The target was the pyridoxamine 5'-phosphate oxidase N-terminal domain-containing protein from Actinomycetota.

Target sequence: MNHPIASAKYVSFVSYRRDGTPVATPVWIAPLGNDFGFTIDNESGKAKRLAHTNRATIQQCDVKGKVAEGTPMYDCTAKVVLLGEAEIVRDAIAKKYGITYKVFSVYLWFTDRFGKKKHQPETAVIVSLAS

Starting minibinder sequence: SPFTRTERLQLRFMRFWHVIEEVVPEPGAPGLSLRSLIAAAYQLHLVNQALDPDDEADPFPEELAEERDRRFRPYLRPAVRADQAAAAQ

Modelled complex:
């Protein structure tokens, strides 16, 4: 895949509330065949919003979620996937981000093990560009 | 806030680790061995432990940036270290 999003380090993913209000969240995203994917936790607001509408948009952003003027915006559909399908997305993320993803995974392991939050089931989002 | 706790933790990690992704180890500097990566992940956990993960006011306070620079200085290229020292004034 040669799409600009496939090589973008950070992507602003926009999902929508029932009233149409956009909610932008920065994500790591990876190519998955002709689609894209990113991991989420199972309590993410993205999962709730995608349950009532699969509408989404994506744009390249910086590490703070800021979008530079003139950055292309892509209309897409998104769906939540679980367990085995989510593991495929996680593996695609691990392939794209390499060592950075491994360090992040260990960091979360420490934070979850020594923090107050329980470990969540494997959950992800698959993003398909509008054609 | 549109972010969950886990999303805030990821954003803090991204901002904290972002500088390290751009460095290349010097000859003789500690490498990025698995042990070093686990140690770095544990240090990030300790820094984040001092912050309430649900704190929405500032996901990357200045104290965290200073701690990142202190802990990861041995892995930065000389030019990057010089720029960071100048910016700290």

All structures and effects on binding described here were computational predictions, not measurements.

## Step 1: E7R

The predicted interaction of the E7R variant lost much of its strength against the parent, here the starting design. In the binder's first helix, E7 had formed a salt bridge with target K46 and a hydrogen bond to target S44. The variant could not be placed reliably, plausibly because arginine turned attraction to that lysine into repulsion.

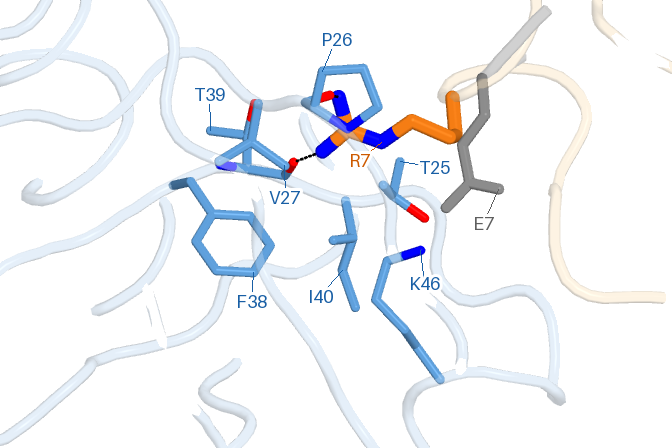
E7R is shown near target T25, P26 and K46, with the old side chain gray, the new one orange and target residues blue. The close-ups each come from a single predicted structure, whose polar contacts are dashed; the text counts only contacts that most of the models share.

## Step 2: P2E, R5Y, P27L and F72L

With P2E, R5Y, P27L and F72L present, the binder's modelled hold tightened greatly, and this variant became the parent. Loop residue E2 gained a salt bridge with target R17. In the first helix, Y5 rested against target K117 and H119, replacing the arginine's salt bridge with target D112. Binder L27 only grazed target I99, and position 72 in the third helix remained out of contact. No substitution could be credited individually.

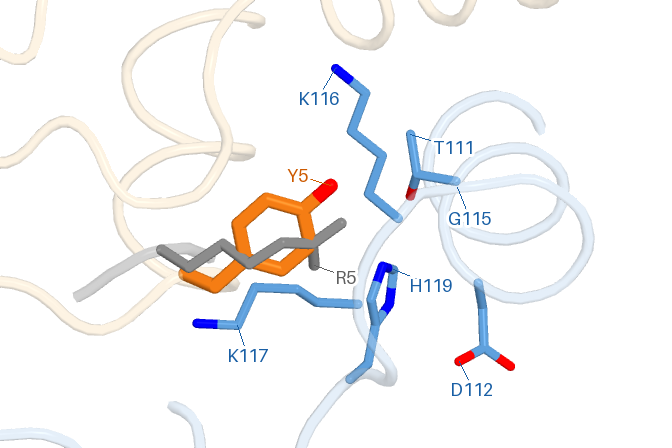
R5Y is shown with target D112, K117 and H119.

## Step 3: L9Y, I38H, A41E and Y42Q

Binding was computed for L9Y, I38H, A41E and Y42Q, which together hurt it severely. The binder shifted, and its position 9 lost contact with target L108. In the second helix, E41 hydrogen-bonded to target Y107, but H38 and Q42 gave up contact with target F110. Polar replacements probably suited this hydrophobic surface poorly, although their effects were not separated.

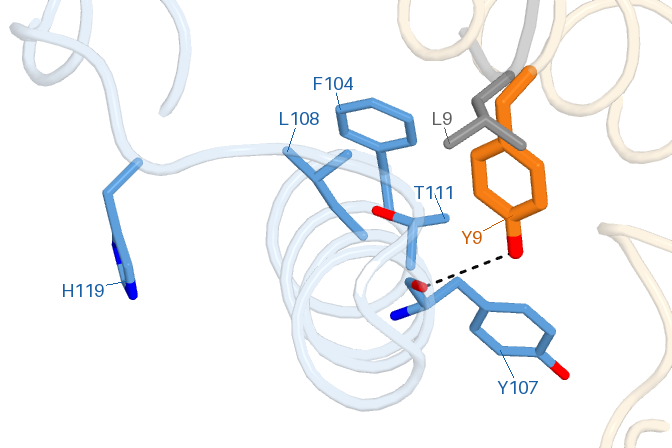
L9Y is shown with target Y107, L108 and T111.

## Step 4: P61D

The P61D variant was predicted to be a far stronger binder than the parent and replaced it. Neither residue at this loop position made steady target contact. Elsewhere, binder E2, Q10 and R12 gained contacts with target R49, W28 and Y107, respectively, while binder L9 and H18 lost hydrogen bonds. The benefit may have arisen indirectly, from releasing the backbone constraint of proline.

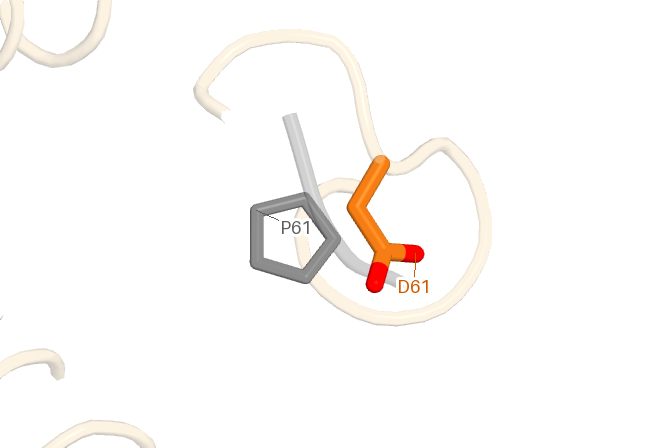
P61D is shown with no target residue close enough to draw.

## Step 5: R15D

In predicted binding, R15D was a large setback from the parent. In the first helix, R15 had lain near the like charge of target K64, but aspartate formed no salt bridge in its place. The binder shifted, losing the links from its E2 and R12 to target R49 and Y107. This rearrangement may have outweighed any relief of repulsion.

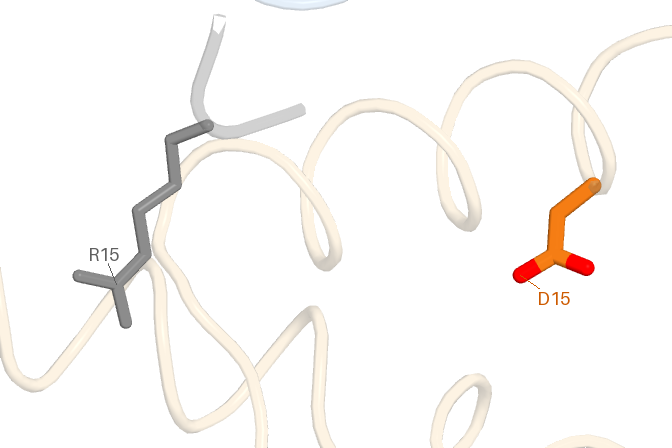
R15D is shown with the old binder laid onto the new pose and no target residue within drawing range.

## Step 6: L44F

The modelled interaction of the L44F variant lost strength against the parent. Both side chains reached from the second helix to target Y107, but binder R12 lost its hydrogen bond to that tyrosine and binder L9 lost contact with target L108. The larger ring may have disturbed neighbouring packing, despite new contacts from binder H45.

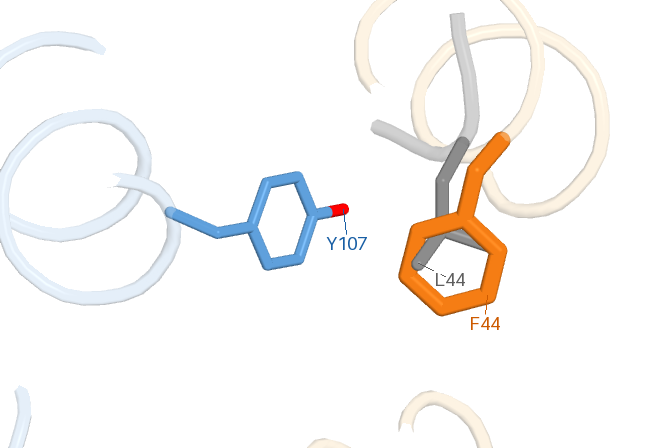
L44F is shown with target Y107.

## Step 7: M14V

With M14V present, the binder's predicted hold loosened sharply. M14, in the first helix, had nestled against target Y10, V27 and W28, whereas the variant had no dependable placement. Short, branched valine probably lacked the reach and flexibility to cover this largely aromatic patch.

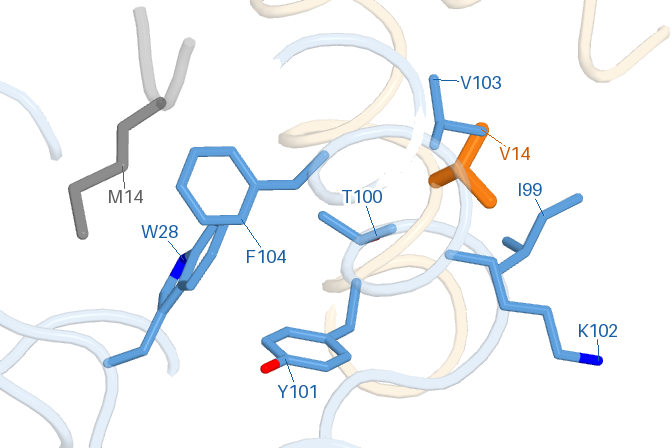
M14V is shown laid onto the earlier design's pose, with target W28, T100, V103 and F104.

## Step 8: F3W, Y5F, Q49M and E62F

Binding was modelled for F3W, Y5F, Q49M and E62F, which together weakened it greatly. In the parent, F3 had contacted target T25, Y5 had lain along target K117 to H119, Q49 had brushed target F114 and G115, and E62 had paired with target K64. The substitutions added hydrophobicity and removed the charge behind that salt bridge, but the variant's placement was too uncertain to assign a cause.

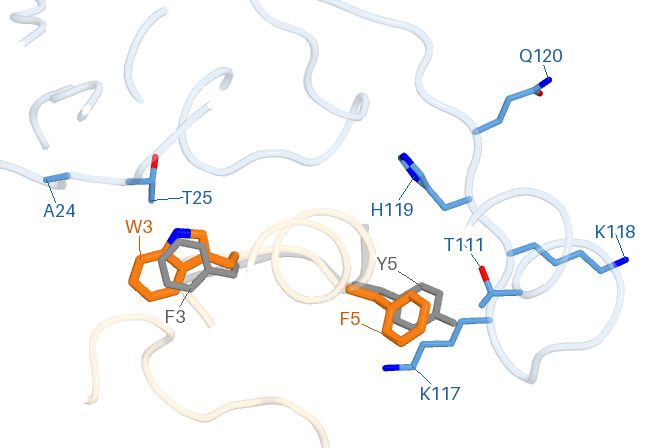
Y5F and F3W are shown with target T25, K117, K118 and H119.

## Step 9: T6K, M14S, E21Q and L37Q

The variant carrying T6K, M14S, E21Q and L37Q was predicted to be a far weaker binder than the parent. No reliable complex emerged. Binder T6 had hydrogen-bonded to target Q120, binder E21 had formed a salt bridge with target K9, and binder M14 and L37 had made hydrophobic contacts that included target W28 and V103. Shortening M14 may have contributed, as in step 7, but was not isolated here.

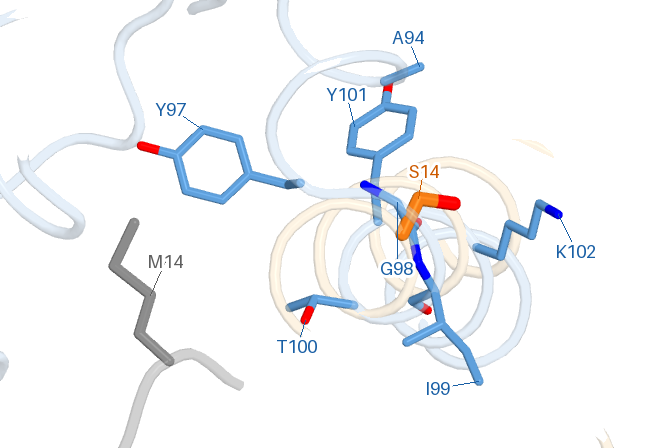
M14S is shown laid onto the earlier design's pose, with target Y97, I99 and T100.

## Step 10: A50E

In computed binding, A50E was an improvement over the parent and was carried forward. Neither alanine nor glutamate at this second-helix position touched the target consistently, so the contacts did not explain the gain.

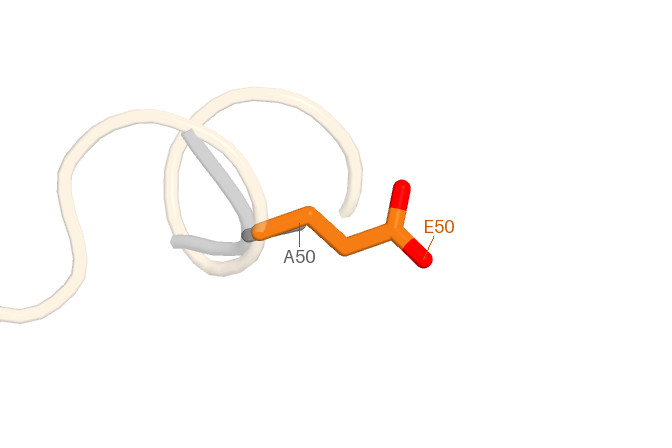
A50E is shown with no target residue near enough to include.

## Step 11: L9V

The predicted interaction of the L9V variant kept about the strength of the parent, which was retained. This first-helix position still met target Y107 and T111 but exchanged target L108 for H119, while binder T6 lost its hydrogen bonds to target Q120. A smaller aliphatic side chain appeared adequate, perhaps helped by new contacts nearby.

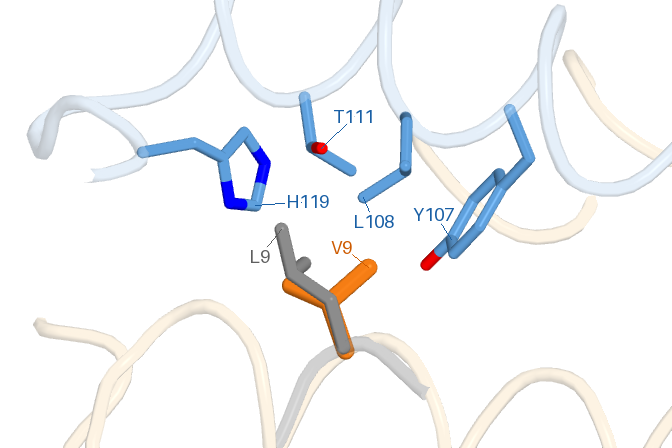
L9V is shown with target Y107, L108, T111 and H119.

## Step 12: T6S

With T6S present, the binder's modelled hold was essentially unchanged, and the parent stayed. Near the start of the first helix, serine preserved the hydrogen bonds to target Q120 and contact with target D41. The hydroxyl common to both residues apparently sufficed without threonine's methyl group.

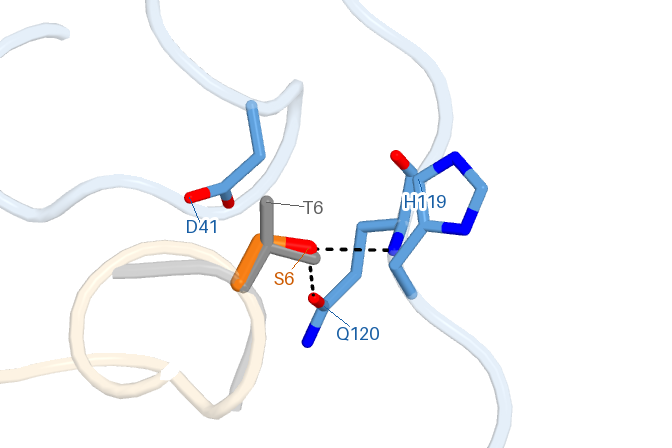
T6S is shown with target D41, H119 and Q120.

## Step 13: Q49S

Binding was computed for Q49S, which hurt it severely. In the second helix, Q49 had only skimmed target F114 and G115, and serine made no lasting contact. However, the backbone of binder D54 and D55 lost its hydrogen bonds to target K117, and binder A41 left target F110. Glutamine may therefore have helped position the adjoining loop.

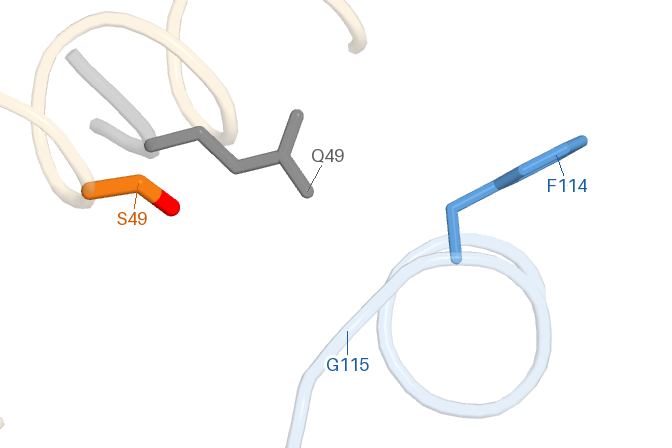
Q49S is shown with target F114 and G115.

## Step 14: Q10M

The Q10M variant was about equal to the parent in predicted binding and was not adopted. Like glutamine, methionine extended from the first helix to target W28 and F104. Greater hydrophobicity seemed to add little, even beside these aromatic rings.

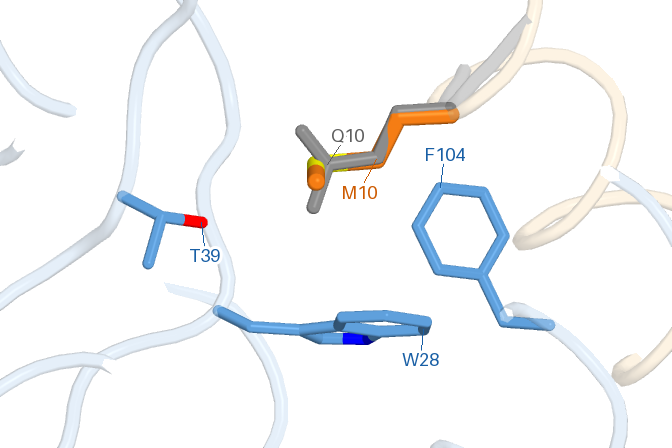
Q10M is shown with target W28, T39 and F104.

## Step 15: E7W

In modelled binding, E7W was a setback from the parent. Tryptophan lay against target T25 and P26 and hydrogen-bonded to the latter's backbone, but gave up the bonds to target S44 and K46. Together with step 1, this suggested that glutamate's polar contacts were hard to replace.

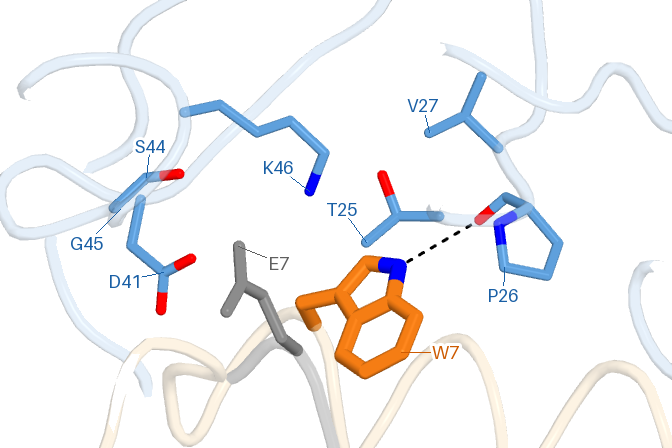
E7W is shown with target T25, P26, S44 and K46.

## Step 16: F13W

The computed interaction of the F13W variant was far weaker than that of the parent. In the first helix, tryptophan kept the contacts with target W28, V103, F104 and Y107 and added hydrogen bonds to target T100. However, binder T6 lost contact with target H119 and part of its bonding to target Q120. The bulkier ring may have unsettled the seating of the helix.

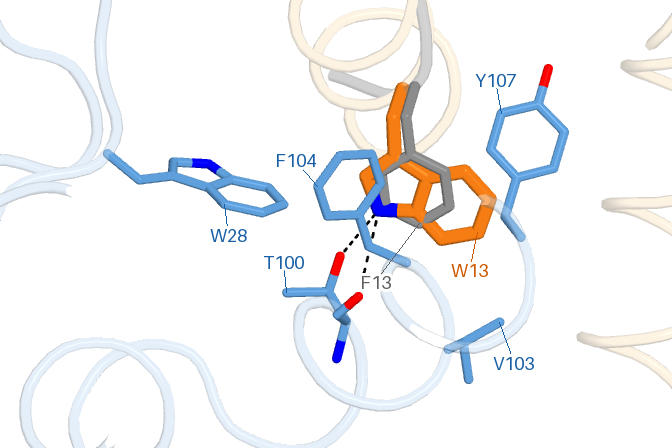
F13W is shown with target W28, T100, V103, F104 and Y107.

## Step 17: Q10H

With Q10H present, the binder's predicted hold stayed about the same, and the parent was kept. Histidine maintained contact with target W28 and F104, as glutamine and methionine had. Filling this space seemed to matter more than the exact chemistry.

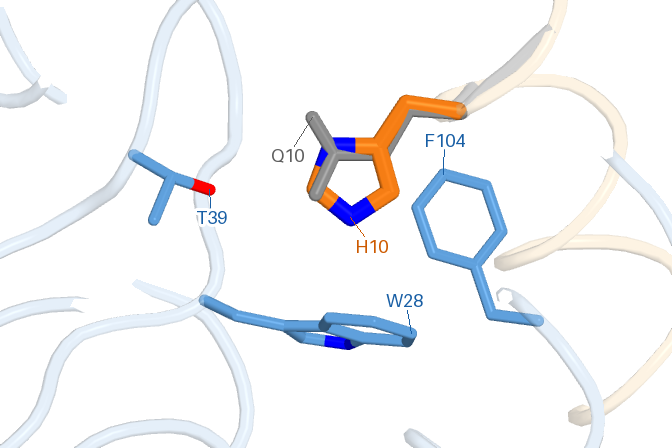
Q10H is shown with target W28, T39 and F104.

## Step 18: F13L

Binding was modelled for F13L, which weakened it greatly. Leucine still touched target F104 and Y107 but no longer reached target W28 or V103, and binder T6 again lost contacts. With both smaller and larger replacements disfavoured, the pocket appeared closely matched to phenylalanine.

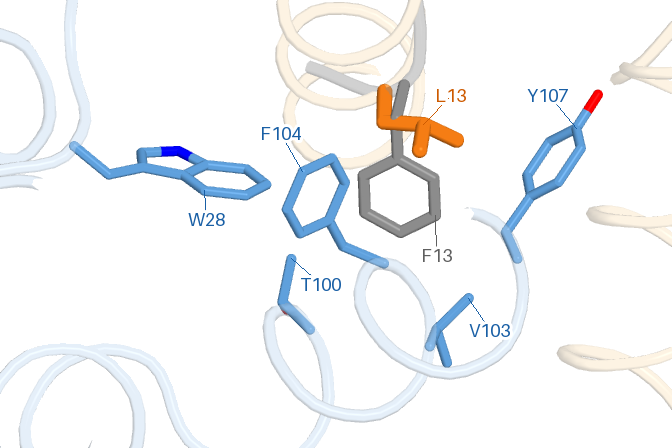
F13L is shown with target W28, T100, V103, F104 and Y107.

## The resulting design

The best design came from step 10 and was predicted to bind far more strongly than the start. It carried P2E, R5Y, P27L, A50E, P61D and F72L.

Final sequence: SEFTYTERLQLRFMRFWHVIEEVVPELGAPGLSLRSLIAAAYQLHLVNQELDPDDEADPFDEELAEERDRRLRPYLRPAVRADQAAAAQ

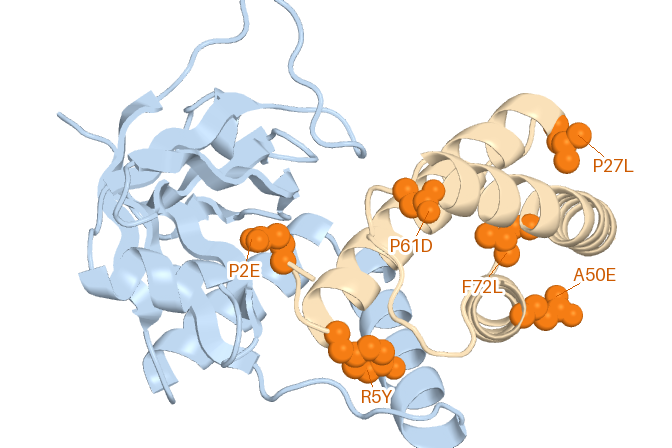
The final complex is shown with the target pale blue, the binder pale orange and side chains that differ from the start as orange spheres.

## What the predictions favoured

The predictions favoured a first helix presenting phenylalanine at 13 to target W28, V103, F104 and Y107, methionine at 14 to target Y10 and W28, and glutamate at 7 to target S44 and K46. There was latitude for a small hydroxyl residue at binder position 6, leucine or valine at 9, and glutamine, methionine or histidine at 10.

In the second helix, they favoured leucine at 44 and glutamine at 49. Hydrophobic residues at 38 and 42 facing target F110, like binder E2 and Y5, had support only from combined substitutions. Acidic residues at binder positions 50 and 61 helped without steady target contact.

The changes to avoid were resizing binder F13, shortening M14 or Q49, enlarging L44, removing the acid at E7, and replacing R15 with aspartate. Added contacts at the substituted residue did not by themselves signal stronger predicted binding.